# A nanobody interface with an anti-sigma factor antagonist

The target was an anti-sigma factor antagonist from Amycolatopsis. Its site combined two helices, a strand and neighbouring loops, with charged side chains scattered among hydrophobic ones.

Target sequence: MIEGPPARVNFALELTSTGAATVLKAIGEIDASVSGELRDRLAAAIEAGAPVLADLSEVTFCDSTGLTALIHAHRAAVAAGTRFVLVTKQRAVLRPISLLGLAEILEIHPDVEAARTALG

Starting nanobody (VHH): EVQLVESGGGLVQPGGSLRLSCAASGRTDRVIYSGWYRQAPGKGRELVAGISARLGLTGYADSVKGRFTISRDNAKNTLYLQMNSLRPEDTAVYYCAFLLRVDWDDELFNKQYWGQGTLVTVSS

The predicted pose of the binder on its target:
Amino acid sequence: MIEGPPARVNFALELTSTGAATVLKAIGEIDASVSGELRDRLAAAIEAGAPVLADLSEVTFCDSTGLTALIHAHRAAVAAGTRFVLVTKQRAVLRPISLLGLAEILEIHPDVEAARTALG
Amino acid sequence: EVQLVESGGGLVQPGGSLRLSCAASGRTDRVIYSGWYRQAPGKGRELVAGISARLGLTGYADSVKGRFTISRDNAKNTLYLQMNSLRPEDTAVYYCAFLLRVDWDDELFNKQYWGQGTLVTVSS
Repeated sequence: MIEGPPARVNFALELTSTGAATVLKAIGEIDASVSGELRDRLAAAIEAGAPVLADLSEVTFCDSTGLTALIHAHRAAVAAGTRFVLVTKQRAVLRPISLLGLAEILEIHPDVEAARTALG
Repeated sequence: EVQLVESGGGLVQPGGSLRLSCAASGRTDRVIYSGWYRQAPGKGRELVAGISARLGLTGYADSVKGRFTISRDNAKNTLYLQMNSLRPEDTAVYYCAFLLRVDWDDELFNKQYWGQGTLVTVSS
């Protein structure tokens, strides 16, 4: 049996589901090569109807395609009547969000526990 | 700091209507999302309707789509929920909530403020 190509060394995406929220954890670098997968996974989680937490606490780079995926998820969550929240303290994520004025749109918490408290 | 006071709850027959109001005072210039939540006896609190403040986008839980309308009057700092065609399963305590941006790189990047709730009972 032939295995597919190896996973990207600098990116991983893990999905877990709690009774209260769906958590999508991204690790490494978000760029055009992975932002489509991120977008699709967020959209599917939002369509399931539970609140969605994007844990970006271990994301070390996020380009414009990654930010577009997050904005798309926000819009989808609002339309679906559910919550979409980000978790990160990484300047690699926070700085582009701030520079593009997205802090006025996206909900951001410093860690998962703060996000869970806000989701209530 | 924001303080929220709900009003407009009460007893109503199935098929009736109510309009909930949420008067906000304090620093409302940093609100990024506002919404109505409800909590029925023995159940968790659920988001019913929300508005993304900057985008002006509204959305609703499937259970209330077409029957409830959320709106906001920025001049009065008041959030509304018009509830039409009410059903017994809409019986709950309704809470308004405002999500504010507080500190960008601190422990409190966003903070959700809650009202005390207003009871809506739909019963014949």

Numbering ran sequentially along each chain, without an antibody scheme. Initially, the binder's CDR2 lay against target His74, Arg75, Glu104 and Ile105, its framework met Gly81 to Arg83, and its CDR3 covered the Leu94 helix and the loop from Ala103 to Pro110. All structures and binding effects here were computed, and only experiments could confirm them. Each round began from the incumbent, the best design up to that point.

## CDR2 and the CDR3 stem

Round 1 combined Leu57→Asp/Asn110→Ser. In CDR2, Leu57 had rested on target Arg75, while Asn110 in CDR3 had touched target Glu107 and hydrogen-bonded to the Ile108 backbone. The pair was predicted to improve binding greatly and became the incumbent. Asp57 formed a salt bridge with Arg75, and Ser110 kept the earlier contacts while adding a backbone-to-backbone hydrogen bond with Ile108. Binder Ile32 and Tyr33 also gained contacts with target Ile105 and Val78, respectively. Charge pairing and closer backbone pairing may both have helped, but their shares could not be separated.

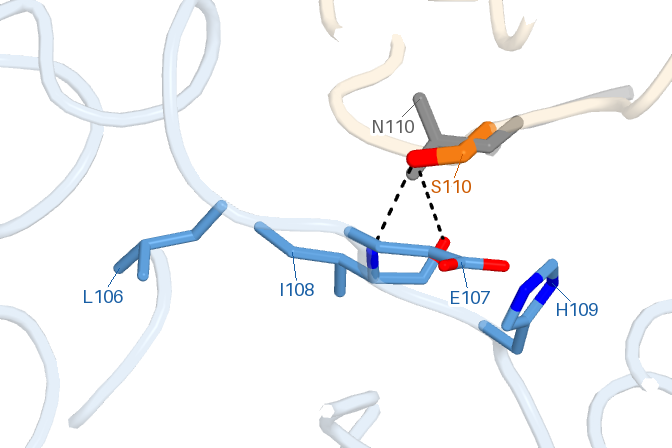
Asn110→Ser is shown near target Glu107 and Ile108, with the old side chain gray, the new one orange and target residues blue. Only one of the repeated predictions is pictured each time, with dashes for its possible hydrogen bonds; the description keeps to bonds found in a majority of the models.

Round 2 tried Phe109→Tyr in CDR3, where the ring lay against target Ile108, His109 and Pro110. Predicted binding was essentially unchanged, so the incumbent stayed. Tyrosine touched the same residues, suggesting that its hydroxyl added little.

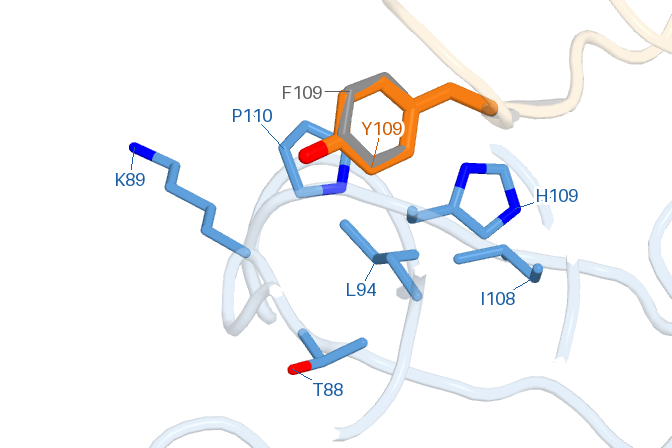
Phe109→Tyr is shown beside target Ile108, His109 and Pro110.

In round 3, Leu55→Ile altered a CDR2 residue that touched target Arg75 and Ile105. The change was predicted to impair binding and was dropped. Isoleucine kept both partners, so the contacts offered no explanation, although branching nearer the backbone may have fitted less well.

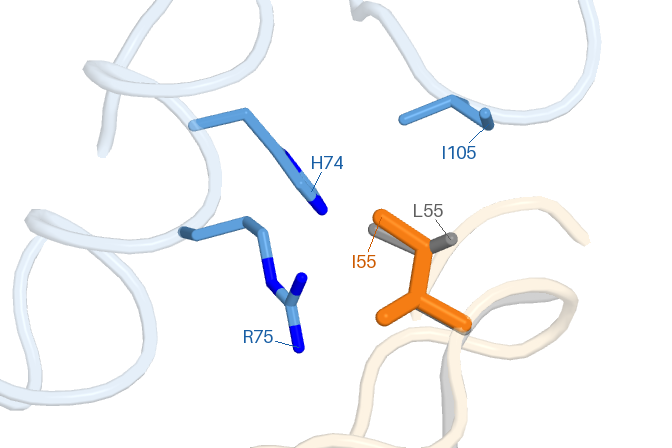
Leu55→Ile is shown with target His74, Arg75 and Ile105.

Round 4 introduced Thr58→Ile/Gln112→Phe. Thr58 in CDR2 had grazed target Val78 and Ala79, and Gln112 in CDR3 had just reached target Arg83. A large impairment of binding was predicted, and neither change was kept. Ile58 remained peripheral, while Phe112 lay against Arg83 and target Ala118. Both replacements may have been too hydrophobic for their surroundings, but neither was tested alone.

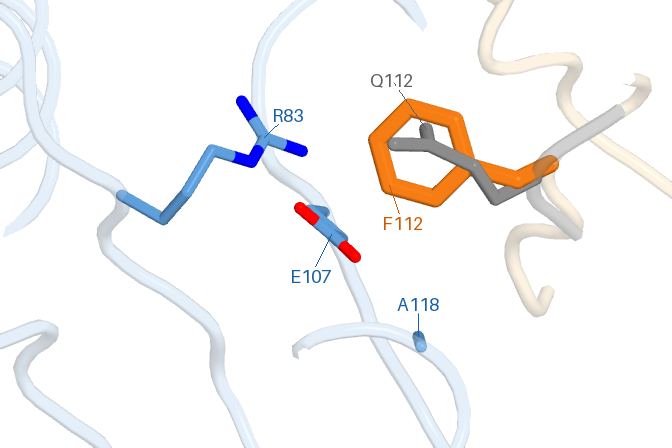
Gln112→Phe is shown near target Arg83, Glu107 and Ala118.

## CDR3 at the acidic loop

Round 5 made Arg101→Asn, replacing a CDR3 side chain that touched target Ala103 and formed a salt bridge with Glu104. This was predicted to impair binding severely, and arginine stayed. The variant could not be placed reliably on the target. A short, neutral amide probably could not replace arginine's reach and charge.

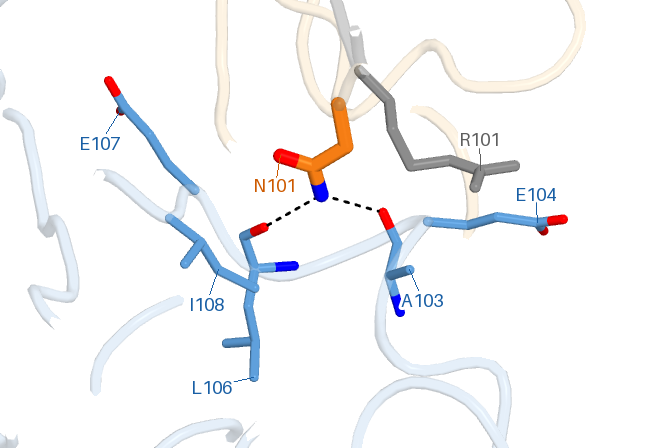
The site of Arg101→Asn is shown with target Ala103 and Glu104.

Leu99→Arg, in round 6, changed a CDR3 residue resting on target Glu107. Modelled binding was far poorer, so leucine was retained. Arg99 made a salt bridge with that glutamate but also approached the positive target Arg83, which lost its contacts with binder Tyr37 and Leu47. Repulsion and the disturbed framework contacts likely outweighed the new pairing.

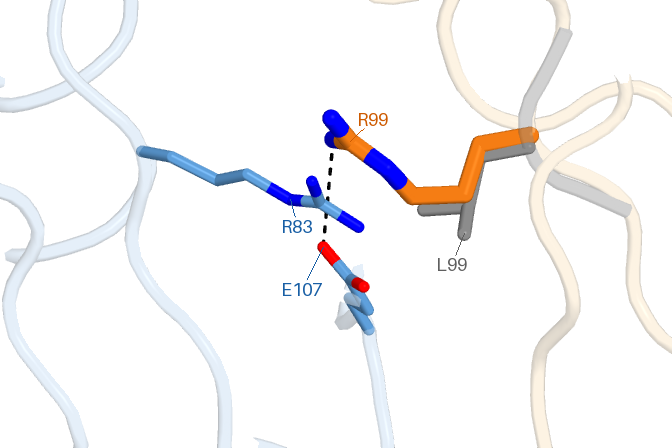
Leu99→Arg is shown beside target Arg83 and Glu107.

## CDR1 and CDR3 near the helices

Round 7 tested Tyr33→Thr in CDR1, where tyrosine leaned on target Val78. The change was predicted to improve binding and was carried forward. Thr33 only brushed target His74, and binder Leu47 lost contact with target Arg83. The contacts did not account for the gain, though the bulky ring may have been awkward to accommodate.

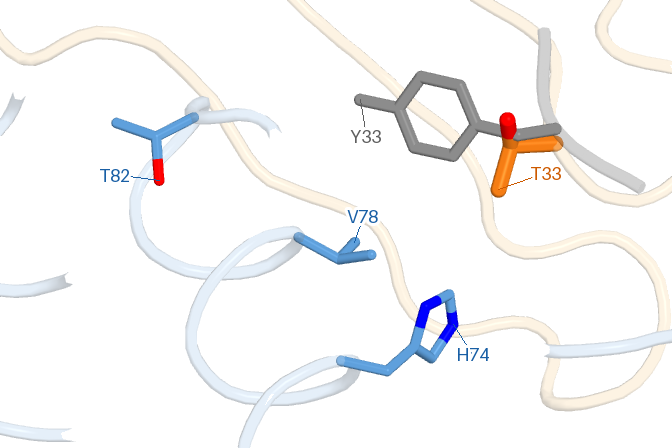
Tyr33→Thr is shown with target His74, Val78 and Thr82.

Round 8 brought Leu108→Pro to CDR3, where leucine touched target Leu94, Ser98 and Ala103. Predicted binding improved, making this variant the incumbent. Pro108 kept the Leu94 and Ala103 contacts, and its binder neighbours Glu107 and Phe109 now also met Leu94. Proline's restricted backbone may have held the loop in a shape that suited this helix.

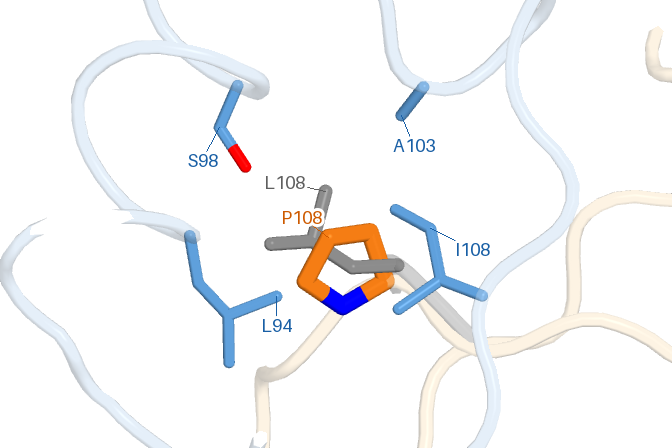
Leu108→Pro is shown near target Leu94, Ser98 and Ala103.

In round 9, Arg101→Gly removed the CDR3 side chain that lay on target Ala103 and paired with Glu104. It was predicted to impair binding greatly and was discarded. Gly101 scarcely reached Ala103, and the loop's contacts shifted: binder Trp104 gained target Leu94 and Ser98, while binder Pro108 lost both its partners. Together with the asparagine result, this suggested that Arg101 anchored CDR3.

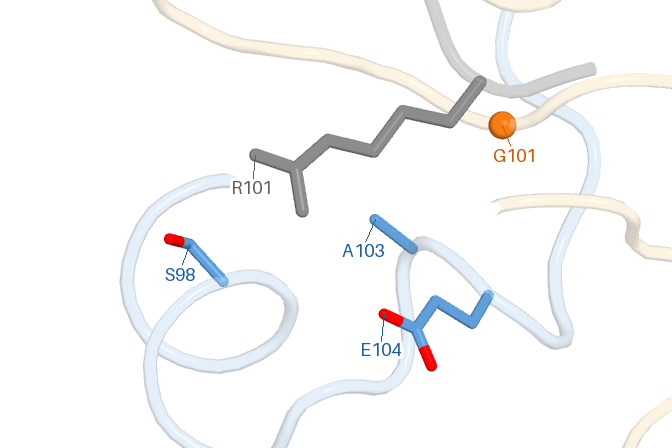
Arg101→Gly is shown with target Ser98, Ala103 and Glu104.

## Polar contacts at target Arg75 and Ile108

Round 10 used Asp57→Glu to lengthen the CDR2 side chain paired with target Arg75. The prediction was a large impairment of binding, and aspartate stayed. The salt bridge survived, but binder Ser52 lost its hydrogen bond to target His74, and binder Arg54 and Arg101 lost packing against target Glu104. One extra methylene may have displaced the surrounding interface, so matching charge alone seemed insufficient.

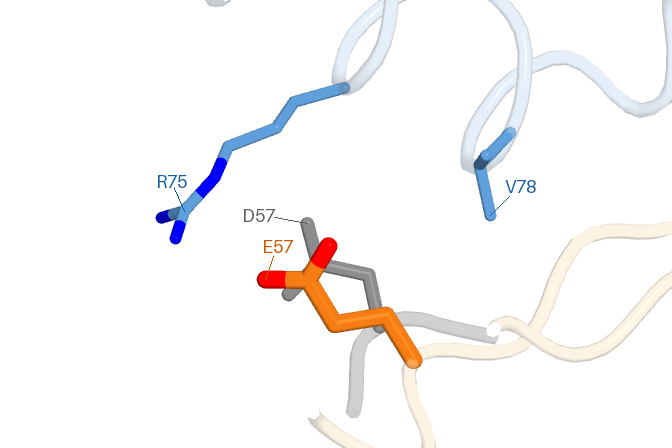
Asp57→Glu is shown beside target Arg75 and Val78.

Round 11 paired Thr33→Gly/Asp57→Tyr. Thr33 had lightly touched target His74, and Asp57 had held the salt bridge to Arg75. Together they were predicted to impair binding sharply, leaving the incumbent in place. Gly33 made no consistent contact, Tyr57 lay on Arg75 without pairing its charge, and the binder's Ser52 hydrogen bond disappeared. Losing the compact acid plausibly mattered, though glycine may also have loosened CDR1.

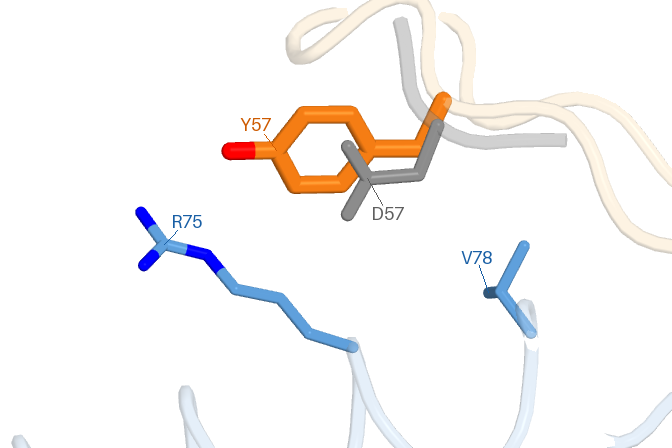
Asp57→Tyr is shown near target Arg75 and Val78.

Ser110→Val followed in round 12, at the CDR3 residue that touched target Glu107 and hydrogen-bonded to the Ile108 backbone. Computed binding fell steeply, and serine was kept. No dependable bound arrangement emerged. Unlike serine and asparagine, valine offered no side-chain hydrogen bond, which may have weakened the pairing with the target backbone.

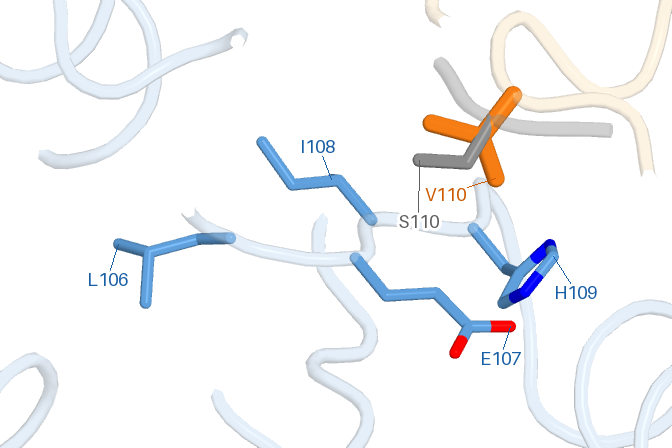
Ser110→Val is shown laid onto the earlier design's pose, beside target Glu107 and Ile108.

## CDR2 at target Val78 and Glu104

Round 13 placed Gly59→Trp in CDR2, where glycine had skimmed target Val78, Ala79 and Gly81. The change was predicted to impair binding greatly and was set aside. Trp59 packed against Val78 and Gly81, but binder Leu47, Ser52 and Arg54 lost interactions with target Thr82, His74 and Ile105, respectively. The large ring probably wedged the surfaces apart.

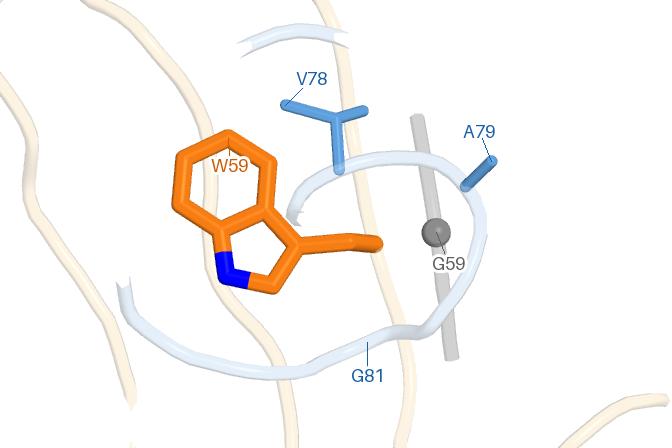
Gly59→Trp is shown with target Val78, Ala79 and Gly81.

Round 14 examined Arg54→Gly, at a CDR2 residue lying across target Glu104 and Ile105. Impaired binding was predicted, so arginine remained. Gly54 had no lasting target contact, and binder Arg101 lost packing against Glu104. The long side chain had likely helped to cover this loop.

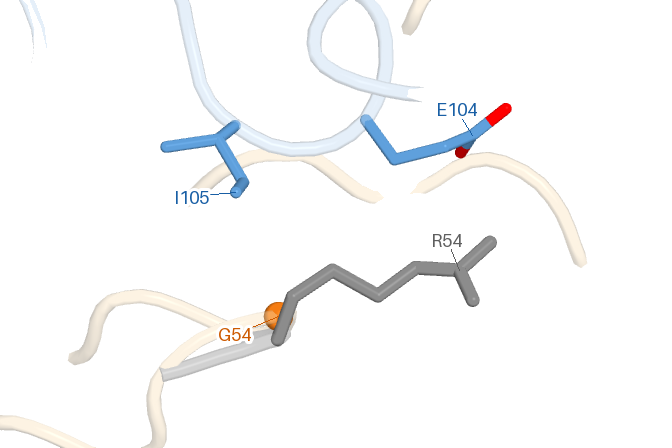
Arg54→Gly is shown beside target Glu104 and Ile105.

Round 15 tried Gly59→Pro, again at the glycine close to target Val78, Ala79 and Gly81. Binding was predicted to be far weaker, and the incumbent stood. Pro59 and binder Asp57 gained packing against Val78, but the Leu47 contact with target Thr82 and the Ser52 bond to target His74 were lost, as with tryptophan. The position seemed to need glycine's small size or backbone freedom.

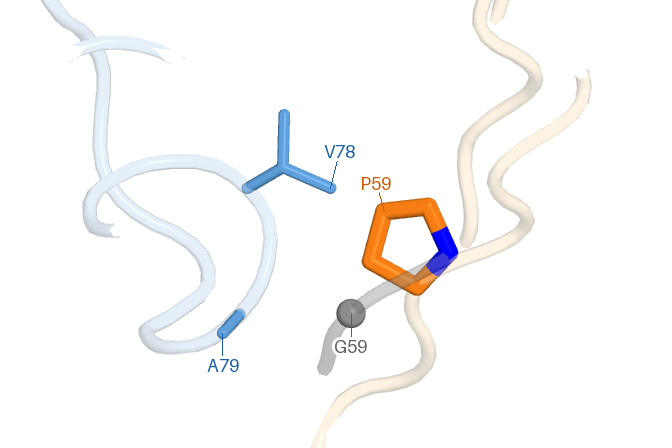
Gly59→Pro is shown near target Val78 and Ala79.

## The whole interface

The best design was the incumbent from round 8, carrying Tyr33→Thr/Leu57→Asp/Leu108→Pro/Asn110→Ser. These changes were predicted to improve binding greatly over the start, and the interface was modelled with confidence.

Final nanobody: EVQLVESGGGLVQPGGSLRLSCAASGRTDRVITSGWYRQAPGKGRELVAGISARLGDTGYADSVKGRFTISRDNAKNTLYLQMNSLRPEDTAVYYCAFLLRVDWDDEPFSKQYWGQGTLVTVSS

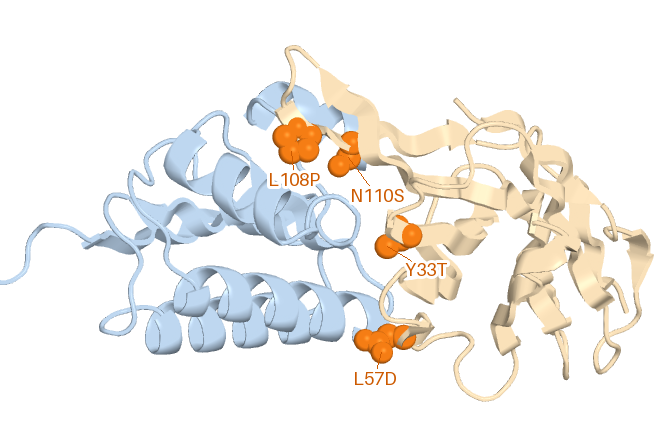
The final complex is shown with the target pale blue, the binder pale orange and side chains that differ from the start as orange spheres.

The predictions favored a binder with charged side chains of suitable length: a short acid at position 57 for target Arg75, and arginine at 101 for target Glu104. In CDR3 they also favored proline at 108 against target Leu94 and a small hydrogen-bonding residue at 110 along the target Ile108 backbone, while accepting either phenylalanine or tyrosine at 109. Binder Arg54, Leu55, Gly59 and Leu99 were preferred to every replacement tried, and threonine to tyrosine at 33.

The predictions disfavored positive charge at 99 beside target Arg83, bulk or rigidity at 59, and the paired hydrophobic changes at 58 and 112. They also went against every variant that gave up the hydrogen bond from binder Ser52 to target His74 or from binder Tyr37 to target Arg83, whatever contacts it gained in return.